The target is a bacterial HNH nuclease domain-containing protein.

Target sequence: MSFLSELVRERVRLRAANRCEYCLSHQDYILGRLQIDHIQPLAVGGLNTEDNLCLACELCNQYKWKQTVGLDPESGEVVPLFNPRNQRWREHFNWSPEGIEIIGITACGRATIGALRLNNNLAVIVRKNWVQAGWHPPN

Starting binder sequence: MHRITDEEHLGILKAIRELLEAVDEGEDVQAAGDRYMAGPYGHFEGSGLPGPAALRDPARVRRMIAFLDNVIPLLEEVVRR

The predicted pose of the binder on its target:
């Protein structure tokens, strides 16, 4: 992380459209900075390459930490977490009708919601504010 | 991994609002940041502390204060339940 060039960092931000690749929160609407993080941690063999990098908000990054799998509460199976480099967000998640909750539509999606706490109380409150302002949900 | 409770989130947001208010009133950004880091929430990962560039942009500081003024009361209600 600390040895990534600014060019690489800018490509990662552009690729993610300045959104957290897990919760889709946009850089312009959050207090902190979106962080560049390793999808597979270096400690367990992840590479320091753009194919293993994502843009994530501080809470998603913190909750994900070094996890690569999570429990699907529906099936009881442990499955790999959503990987933004080779999976499409809309194939695993949807927004609730009001746009304030993320709904998992696959085992991967449901496991990722739990592991990363994508619907924690602060997240839901913040999204309600964004919906009222007309910024959310993203297309 | 430390899981941030709703009460901890509320405390963090209030402390960030205090920092933003001080900066909006003319306090030096470095000094405001140093005071926050010395306080009870300075070592929380995932705190949402704005970066220096955002803190030096007055329009962004005011938008963040307005945002927090909407969010804090809602989170207070959650904590009190």
């Amino acid at each position: 992380m600390s040895f990534l060039s600014e060019l690489v960092r800018e490509r990662v931000r552009l690729r993610a459209a300045n959104r957290c690749e897990y919760c889709l929160s946009h850089q312009d609407y959050i207090l902190g900075r979106l962080q560049i993080d390793h999808i597979q941690p270096l400690a367990v063999g992840g590479l320091n390459t753009e194919d293993n990098l994502c843009l994530a908000c501080e809470l998603c990054n913190q909750y994900k930490w070094k996890q690569t799998v999570g429990l699907d509460p529906e099936s009881g199976e442990v499955v790999p977490l959503f990987n933004p480099r080779n999976q499409r967000w809309r194939e695993h998640f949807n927004w609730s009708p009001e746009g304030i909750e993320i709904i998992g539509i696959t085992a991967c999606g449901r496991a990722t919601i739990g592991a990363l706490r994508l619907n924690n109380n602060l997240a839901v409150i913040v999204r309600k504010n964004w919906v009222q302002a007309g910024w959310h949900p993203p297309n | 991994m430390h899981r941030i409770t709703d009460e901890e989130h509320l405390g963090i947001l209030k402390a960030i609002r205090e920092l933003l208010e001080a900066v909006d009133e003319g306090e030096d950004v470095q000094a405001a940041g140093d005071r926050y880091m010395a306080g009870p929430y300075g070592h929380f990962e995932g705190s949402g502390l704005p970066g220096p560039a955002a803190l030096r942009d007055p329009a962004r500081v005011r938008r963040m204060i307005a945002f927090l003024d909407n969010v804090i009361p809602l989170l207070e209600e959650v904590v009190r339940r």

All structures and outcomes here are computed rather than measured, with each effect judged by comparing predicted interfaces.

What does I4M do to the binder, whose loop residue Ile4 rests against the target's Gln62? Predicted affinity is essentially unchanged, and the starting design remains the parent sequence. Met4 only grazes the target's Leu59, Gln62 and Tyr63, suggesting that close side-chain packing here matters little.

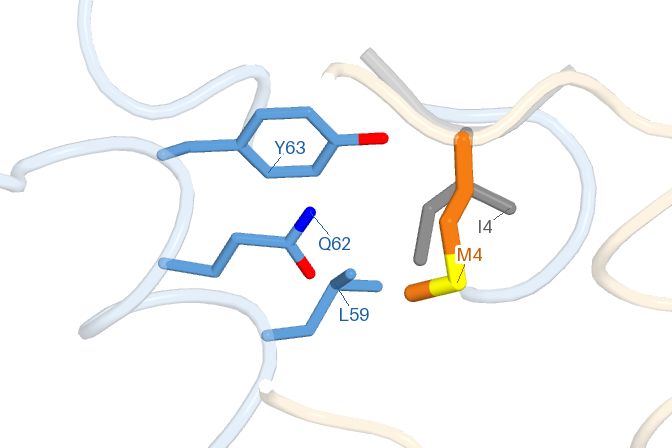
I4M near Leu59, Gln62 and Tyr63, with the old side chain gray, the new one orange and target residues blue. Throughout, dashed lines are the polar contacts of just the one model drawn; the text follows the consensus of the predictions, so the two can differ.

Val78, in the binder's fourth helix, lies against the target's Asn121. How does V78H fare? Predicted affinity decreases sharply, and the edit is dropped. The candidate cannot be placed reliably on the target, perhaps because histidine is too large or too polar for this spot.

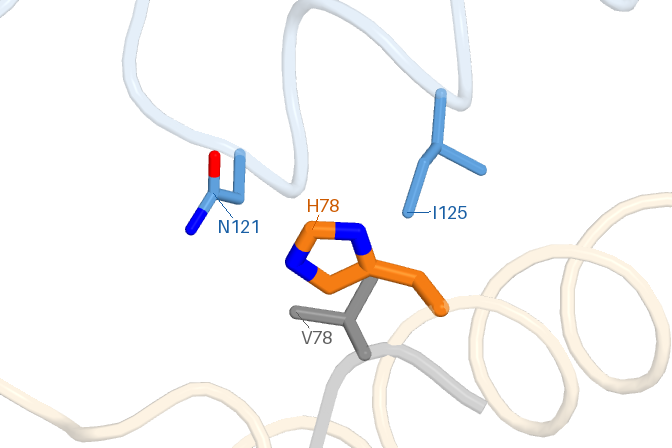
V78H with the target's Asn121 and Ile125.

On the same helix, Asn70 just brushes the target's Asn129. What follows from N70I? The edit is predicted to be very harmful, so Asn70 stays. No dependable bound arrangement emerges, and the faint original contact does not explain so large a loss.

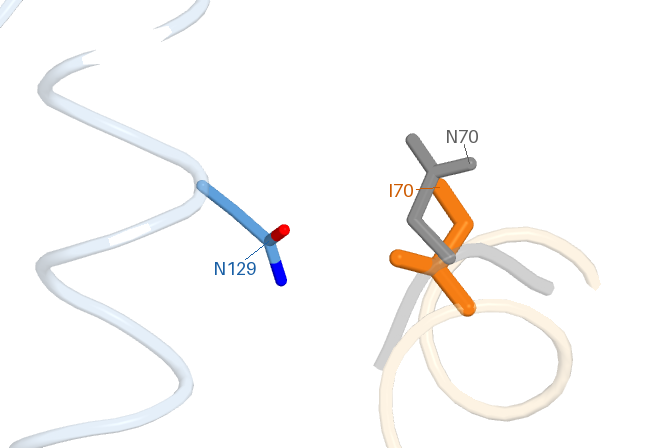
N70I beside the target's Asn129.

In the fourth helix, Arg60 hydrogen-bonds to the target's backbone at Gln27 and Ile30, while the binder's Leu68 touches the target's Leu31. What if R60M and L68T are combined? This candidate comes out far behind in the prediction and is set aside. Its placement is uncertain. Methionine cannot donate those hydrogen bonds and threonine offers less nonpolar surface, so either edit could be responsible.

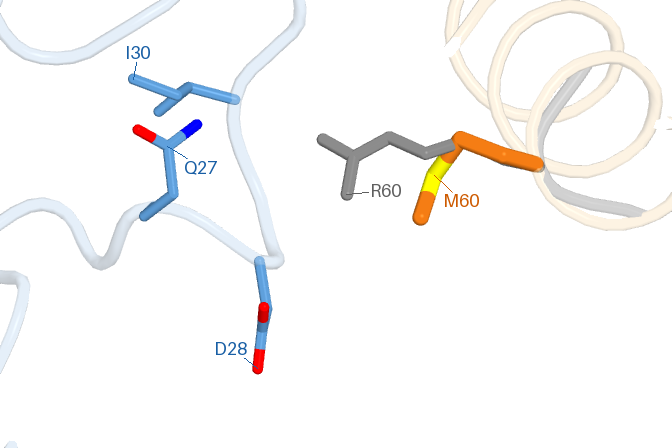
R60M overlaid on the parent's pose, with the target's Gln27, Asp28 and Ile30.

The binder's opening loop sets Met1 against the target's Tyr63 and Trp65. What is the effect of M1Q? Predicted affinity increases, and this candidate becomes the parent sequence. Gln1 keeps the Trp65 contact, and the binder's Ile4 gains a backbone hydrogen bond to the target's Tyr63. The benefit may come from the loop settling into a better position.

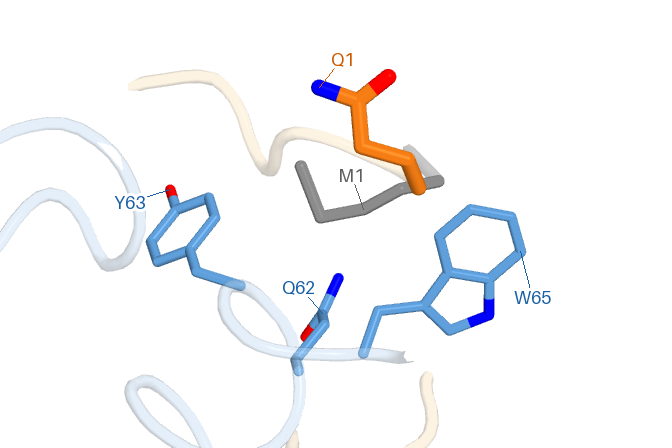
M1Q with the target's Gln62, Tyr63 and Trp65.

Gly48, in a binder loop, uses its backbone to hydrogen-bond with the target's Glu58 and the backbone of its Gly32. Does G48N make a difference? It is predicted to be harmless, but is not kept. Asn48 leans on Gly32 without those bonds, while the binder's Ile16 now reaches the target's Leu31, so gains may offset losses.

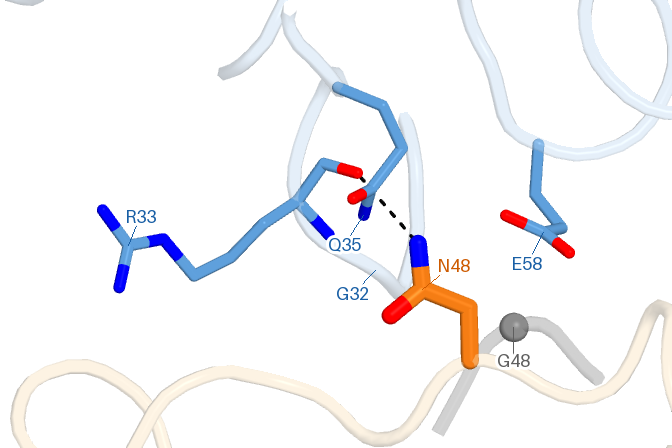
G48N among the target's Gly32, Arg33, Gln35 and Glu58.

What happens with L68W, where the fourth helix's Leu68 meets the target's Leu31? The edit is predicted to diminish binding greatly, and leucine is retained. The binder finds no convincing fit, plausibly because the bulky indole ring crowds an already snug contact.

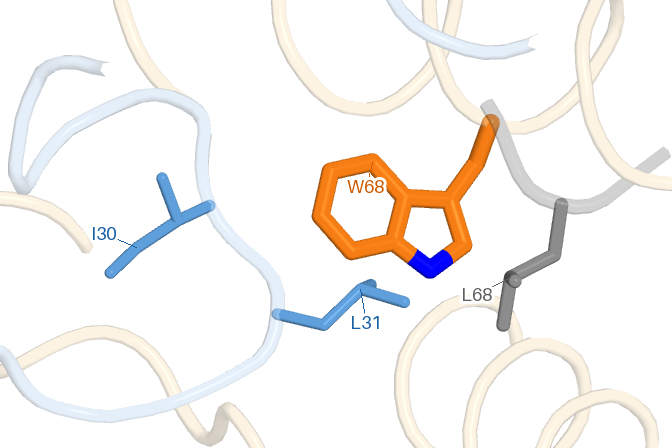
L68W beside the target's Ile30 and Leu31.

One turn along the binder's helix, Val71 presses on the target's Ile125. Where does V71W rank? It falls far behind the parent sequence in the prediction and is discarded. With no trustworthy complex to inspect, a reasonable guess is that tryptophan overfills a space suited to valine.

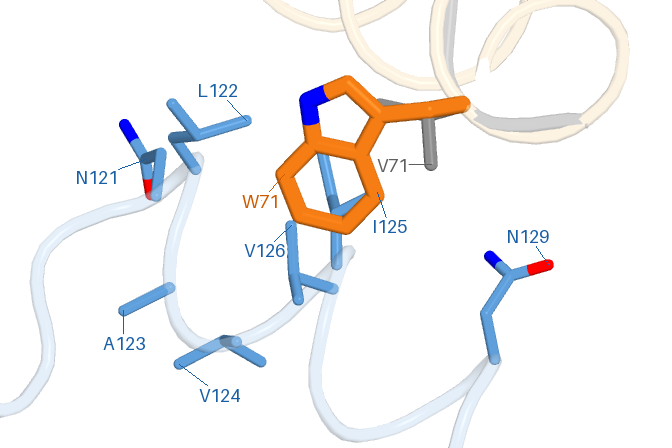
V71W overlaid on the parent's pose, with the target's Asn121 through Val126 and Asn129.

Leu74 of the same helix also contacts the target's Ile125. How does L74Y compare? Predicted affinity decreases steeply, leaving the parent sequence as it is. The bound position is unresolved, and a rigid aromatic ring may be hard to accommodate beside Ile125.

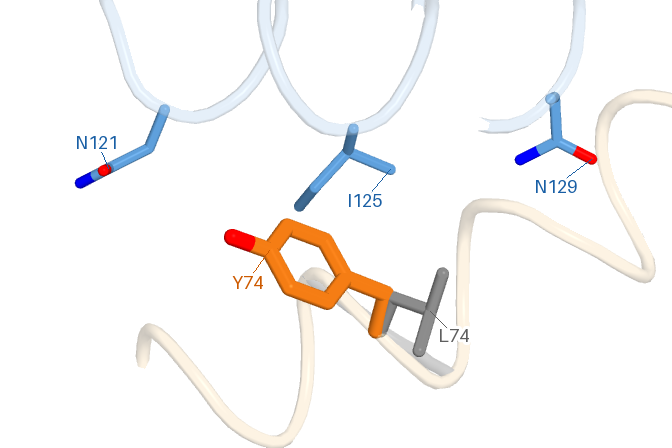
L74Y overlaid on the parent's pose, with the target's Asn121, Ile125 and Asn129.

In the current parent sequence, loop residue His2 only skims the target's Gln62 and Tyr63. What comes of H2W? Predicted affinity holds about level, and His2 stays. Trp2 does settle against Gln62, but that contact apparently adds little.

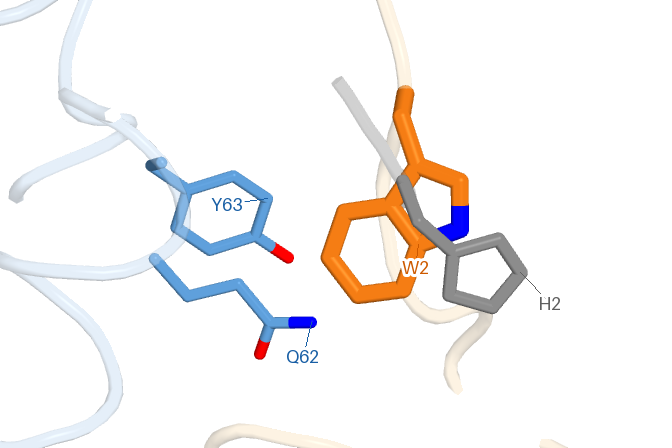
H2W near the target's Gln62 and Tyr63.

How does the binder respond to V78Q, at the helical valine that touches the target's Asn121? The edit is predicted to be strongly harmful and is not adopted. No clear binding mode appears. Glutamine and histidine are both larger and more polar than valine, which suggests a preference for a compact nonpolar group here.

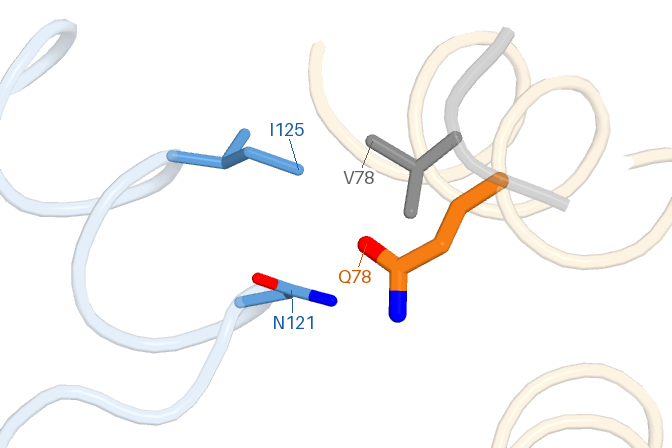
V78Q with the target's Asn121 and Ile125.

The fourth helix's Leu74 and Leu75 both lie against the target's Ile125. What do L74H and L75M do together? They are predicted to diminish binding severely, and neither is kept. The candidate has no reliable placement. A ring at position 74 or the loss of leucine's branched shape at 75 might disturb packing, but the effects cannot be separated.

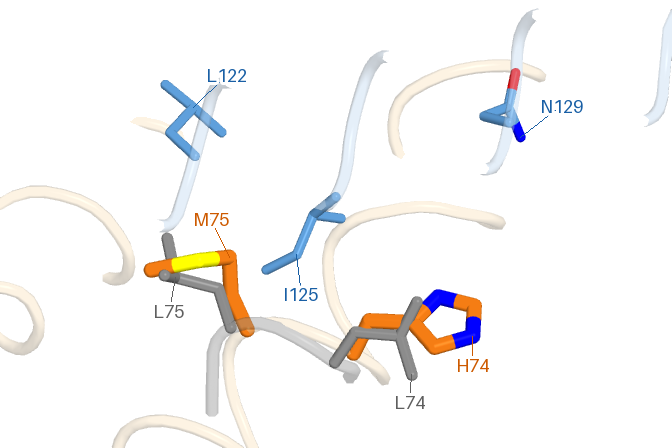
L74H and L75M with the target's Leu122, Ile125 and Asn129.

What about L74D, which puts a negative charge where the binder's Leu74 meets the target's Ile125? Predicted affinity increases greatly, making this the new parent sequence. Asp74 still touches Ile125, so the contacts alone do not explain the gain. A short acidic side chain may fit where rings do not, while complementing positive charge nearby on the target.

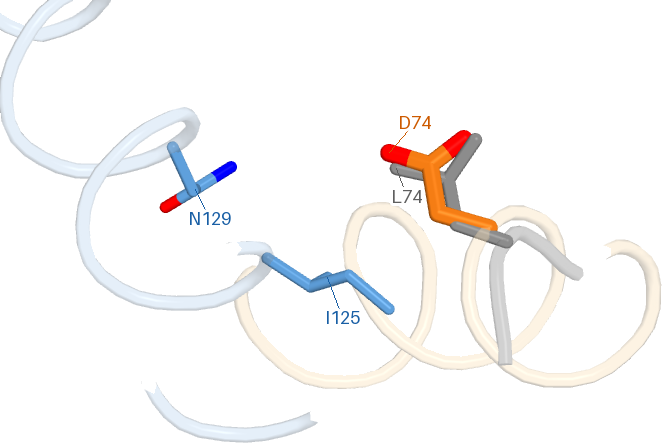
L74D beside the target's Ile125 and Asn129.

The binder's loop residue Arg3 touches the target's Tyr63 and like-charged Arg117. Asp6, in the binder's first helix, rests on and hydrogen-bonds to the target's Asn121. What results from R3M with D6A? The pair comes out far behind in the prediction and is rejected. Met3 keeps both contacts, whereas Ala6 loses the hydrogen bond and hardly reaches Asn121. That loss is the likelier cause, although D6A is not tested alone.

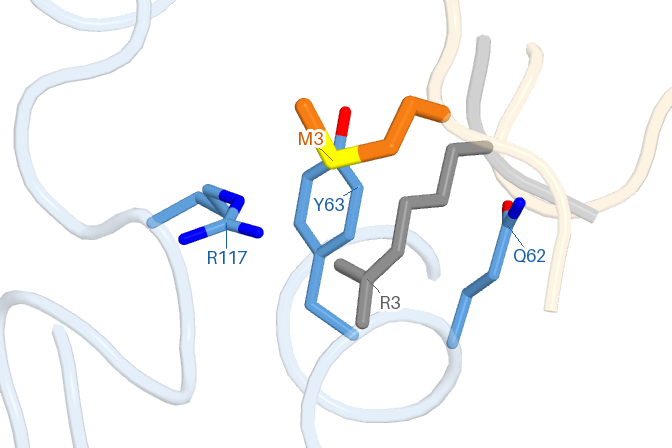
R3M with the target's Gln62, Tyr63 and Arg117.

Suppose R3Q replaces the binder's arginine beside the target's Tyr63 and Arg117, while D74L restores leucine against the target's Ile125. Which way does the prediction move? Predicted affinity decreases, so the parent sequence stands. Both positions keep their packing, Gln3 hydrogen-bonds to Arg117, and the binder's Arg60 gains a bond to the target's Ile30 backbone. Given the effect of L74D alone, giving up aspartate probably outweighs these additions.

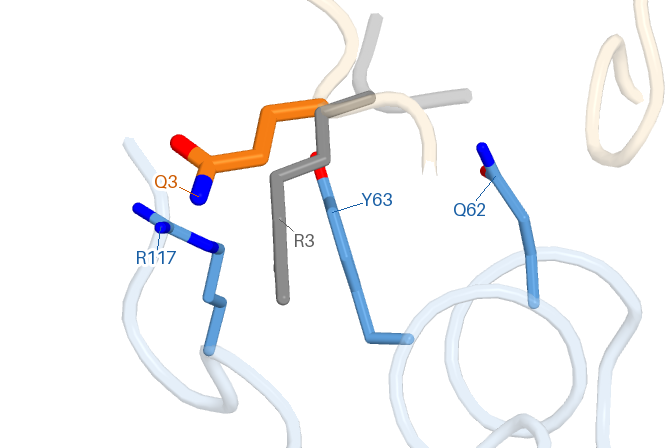
R3Q with the target's Gln62, Tyr63 and Arg117.

The binder's His2 now makes a backbone hydrogen bond to the target's Gln62. What does H2N change? The edit is predicted to be neutral and is not carried forward. Asn2 makes the same bond, as one might expect of a contact that needs no particular side chain.

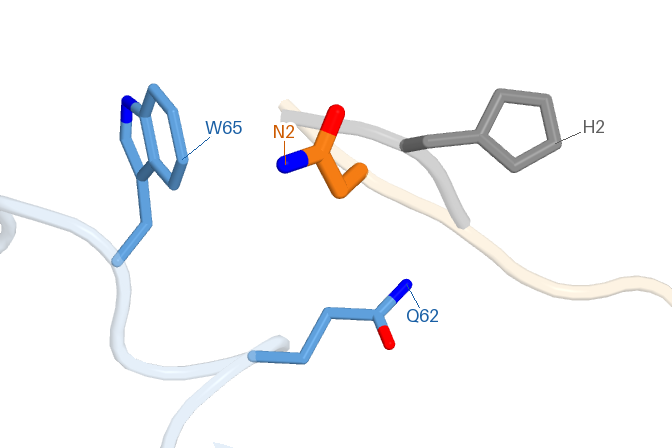
H2N near the target's Gln62 and Trp65.

The binder's Arg3 still sits against the target's Tyr63 and Arg117, while Arg63 in its fourth helix has no consistent partner on the target. How do R3I and R63W perform together? They are predicted to boost binding, and both are kept. Ile3 contacts Arg117 without charge repulsion, and Trp63 lies against the target's Tyr29 and Trp135. The binder's Arg60 also gains hydrogen bonds to the target's backbone at Asp28 and Ile30. Relief of repulsion and added aromatic packing are both plausible causes, but neither edit can be credited alone.

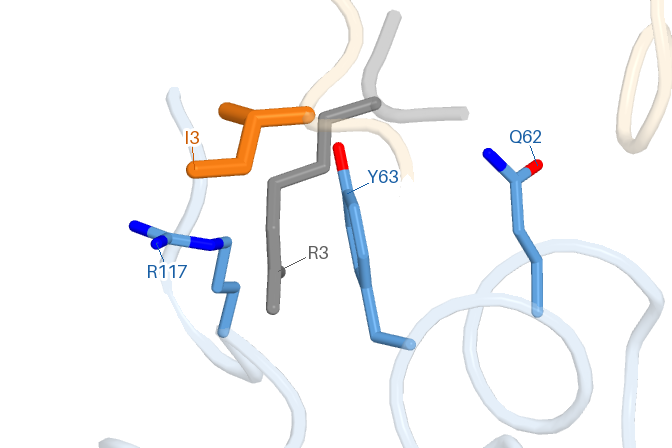
R3I with the target's Gln62, Tyr63 and Arg117.

That candidate is the best overall, carrying M1Q, R3I, R63W and L74D, and its predicted affinity is far above that of the start. Its confidently modelled interface includes a salt bridge from the binder's Asp74 to the target's Lys128, a possible reason for the value of L74D.

Final binder sequence: QHIITDEEHLGILKAIRELLEAVDEGEDVQAAGDRYMAGPYGHFEGSGLPGPAALRDPARVRWMIAFLDNVIPDLEEVVRR

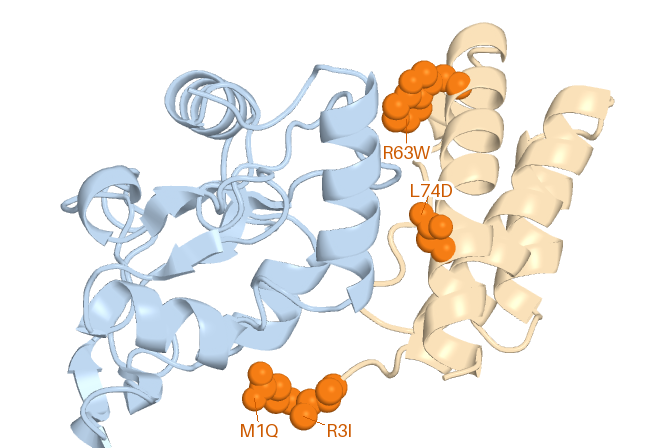
The whole final complex, with the target pale blue, the binder pale orange and side chains that differ from the start as orange spheres.

The predictions favor a binder whose fourth helix presents a closely fitted nonpolar face. Met64, Phe67 and Leu68 cover the target's Leu31, the binder's Val71 and Leu75 meet the target's Ile125, and its Val78 meets the target's Asn121. Around this face they favor a short acidic side chain at binder position 74, asparagine at 70, and probably the hydrogen bonds of Asp6 and Arg60. Glutamine is preferred to methionine at position 1, and isoleucine at 3 with tryptophan at 63 is favored as a pair. Positions 2, 4 and 48 tolerate the replacements tried. The predictions argue against bulky rings at 68, 71 and 74, larger polar residues at 78, and isoleucine at 70.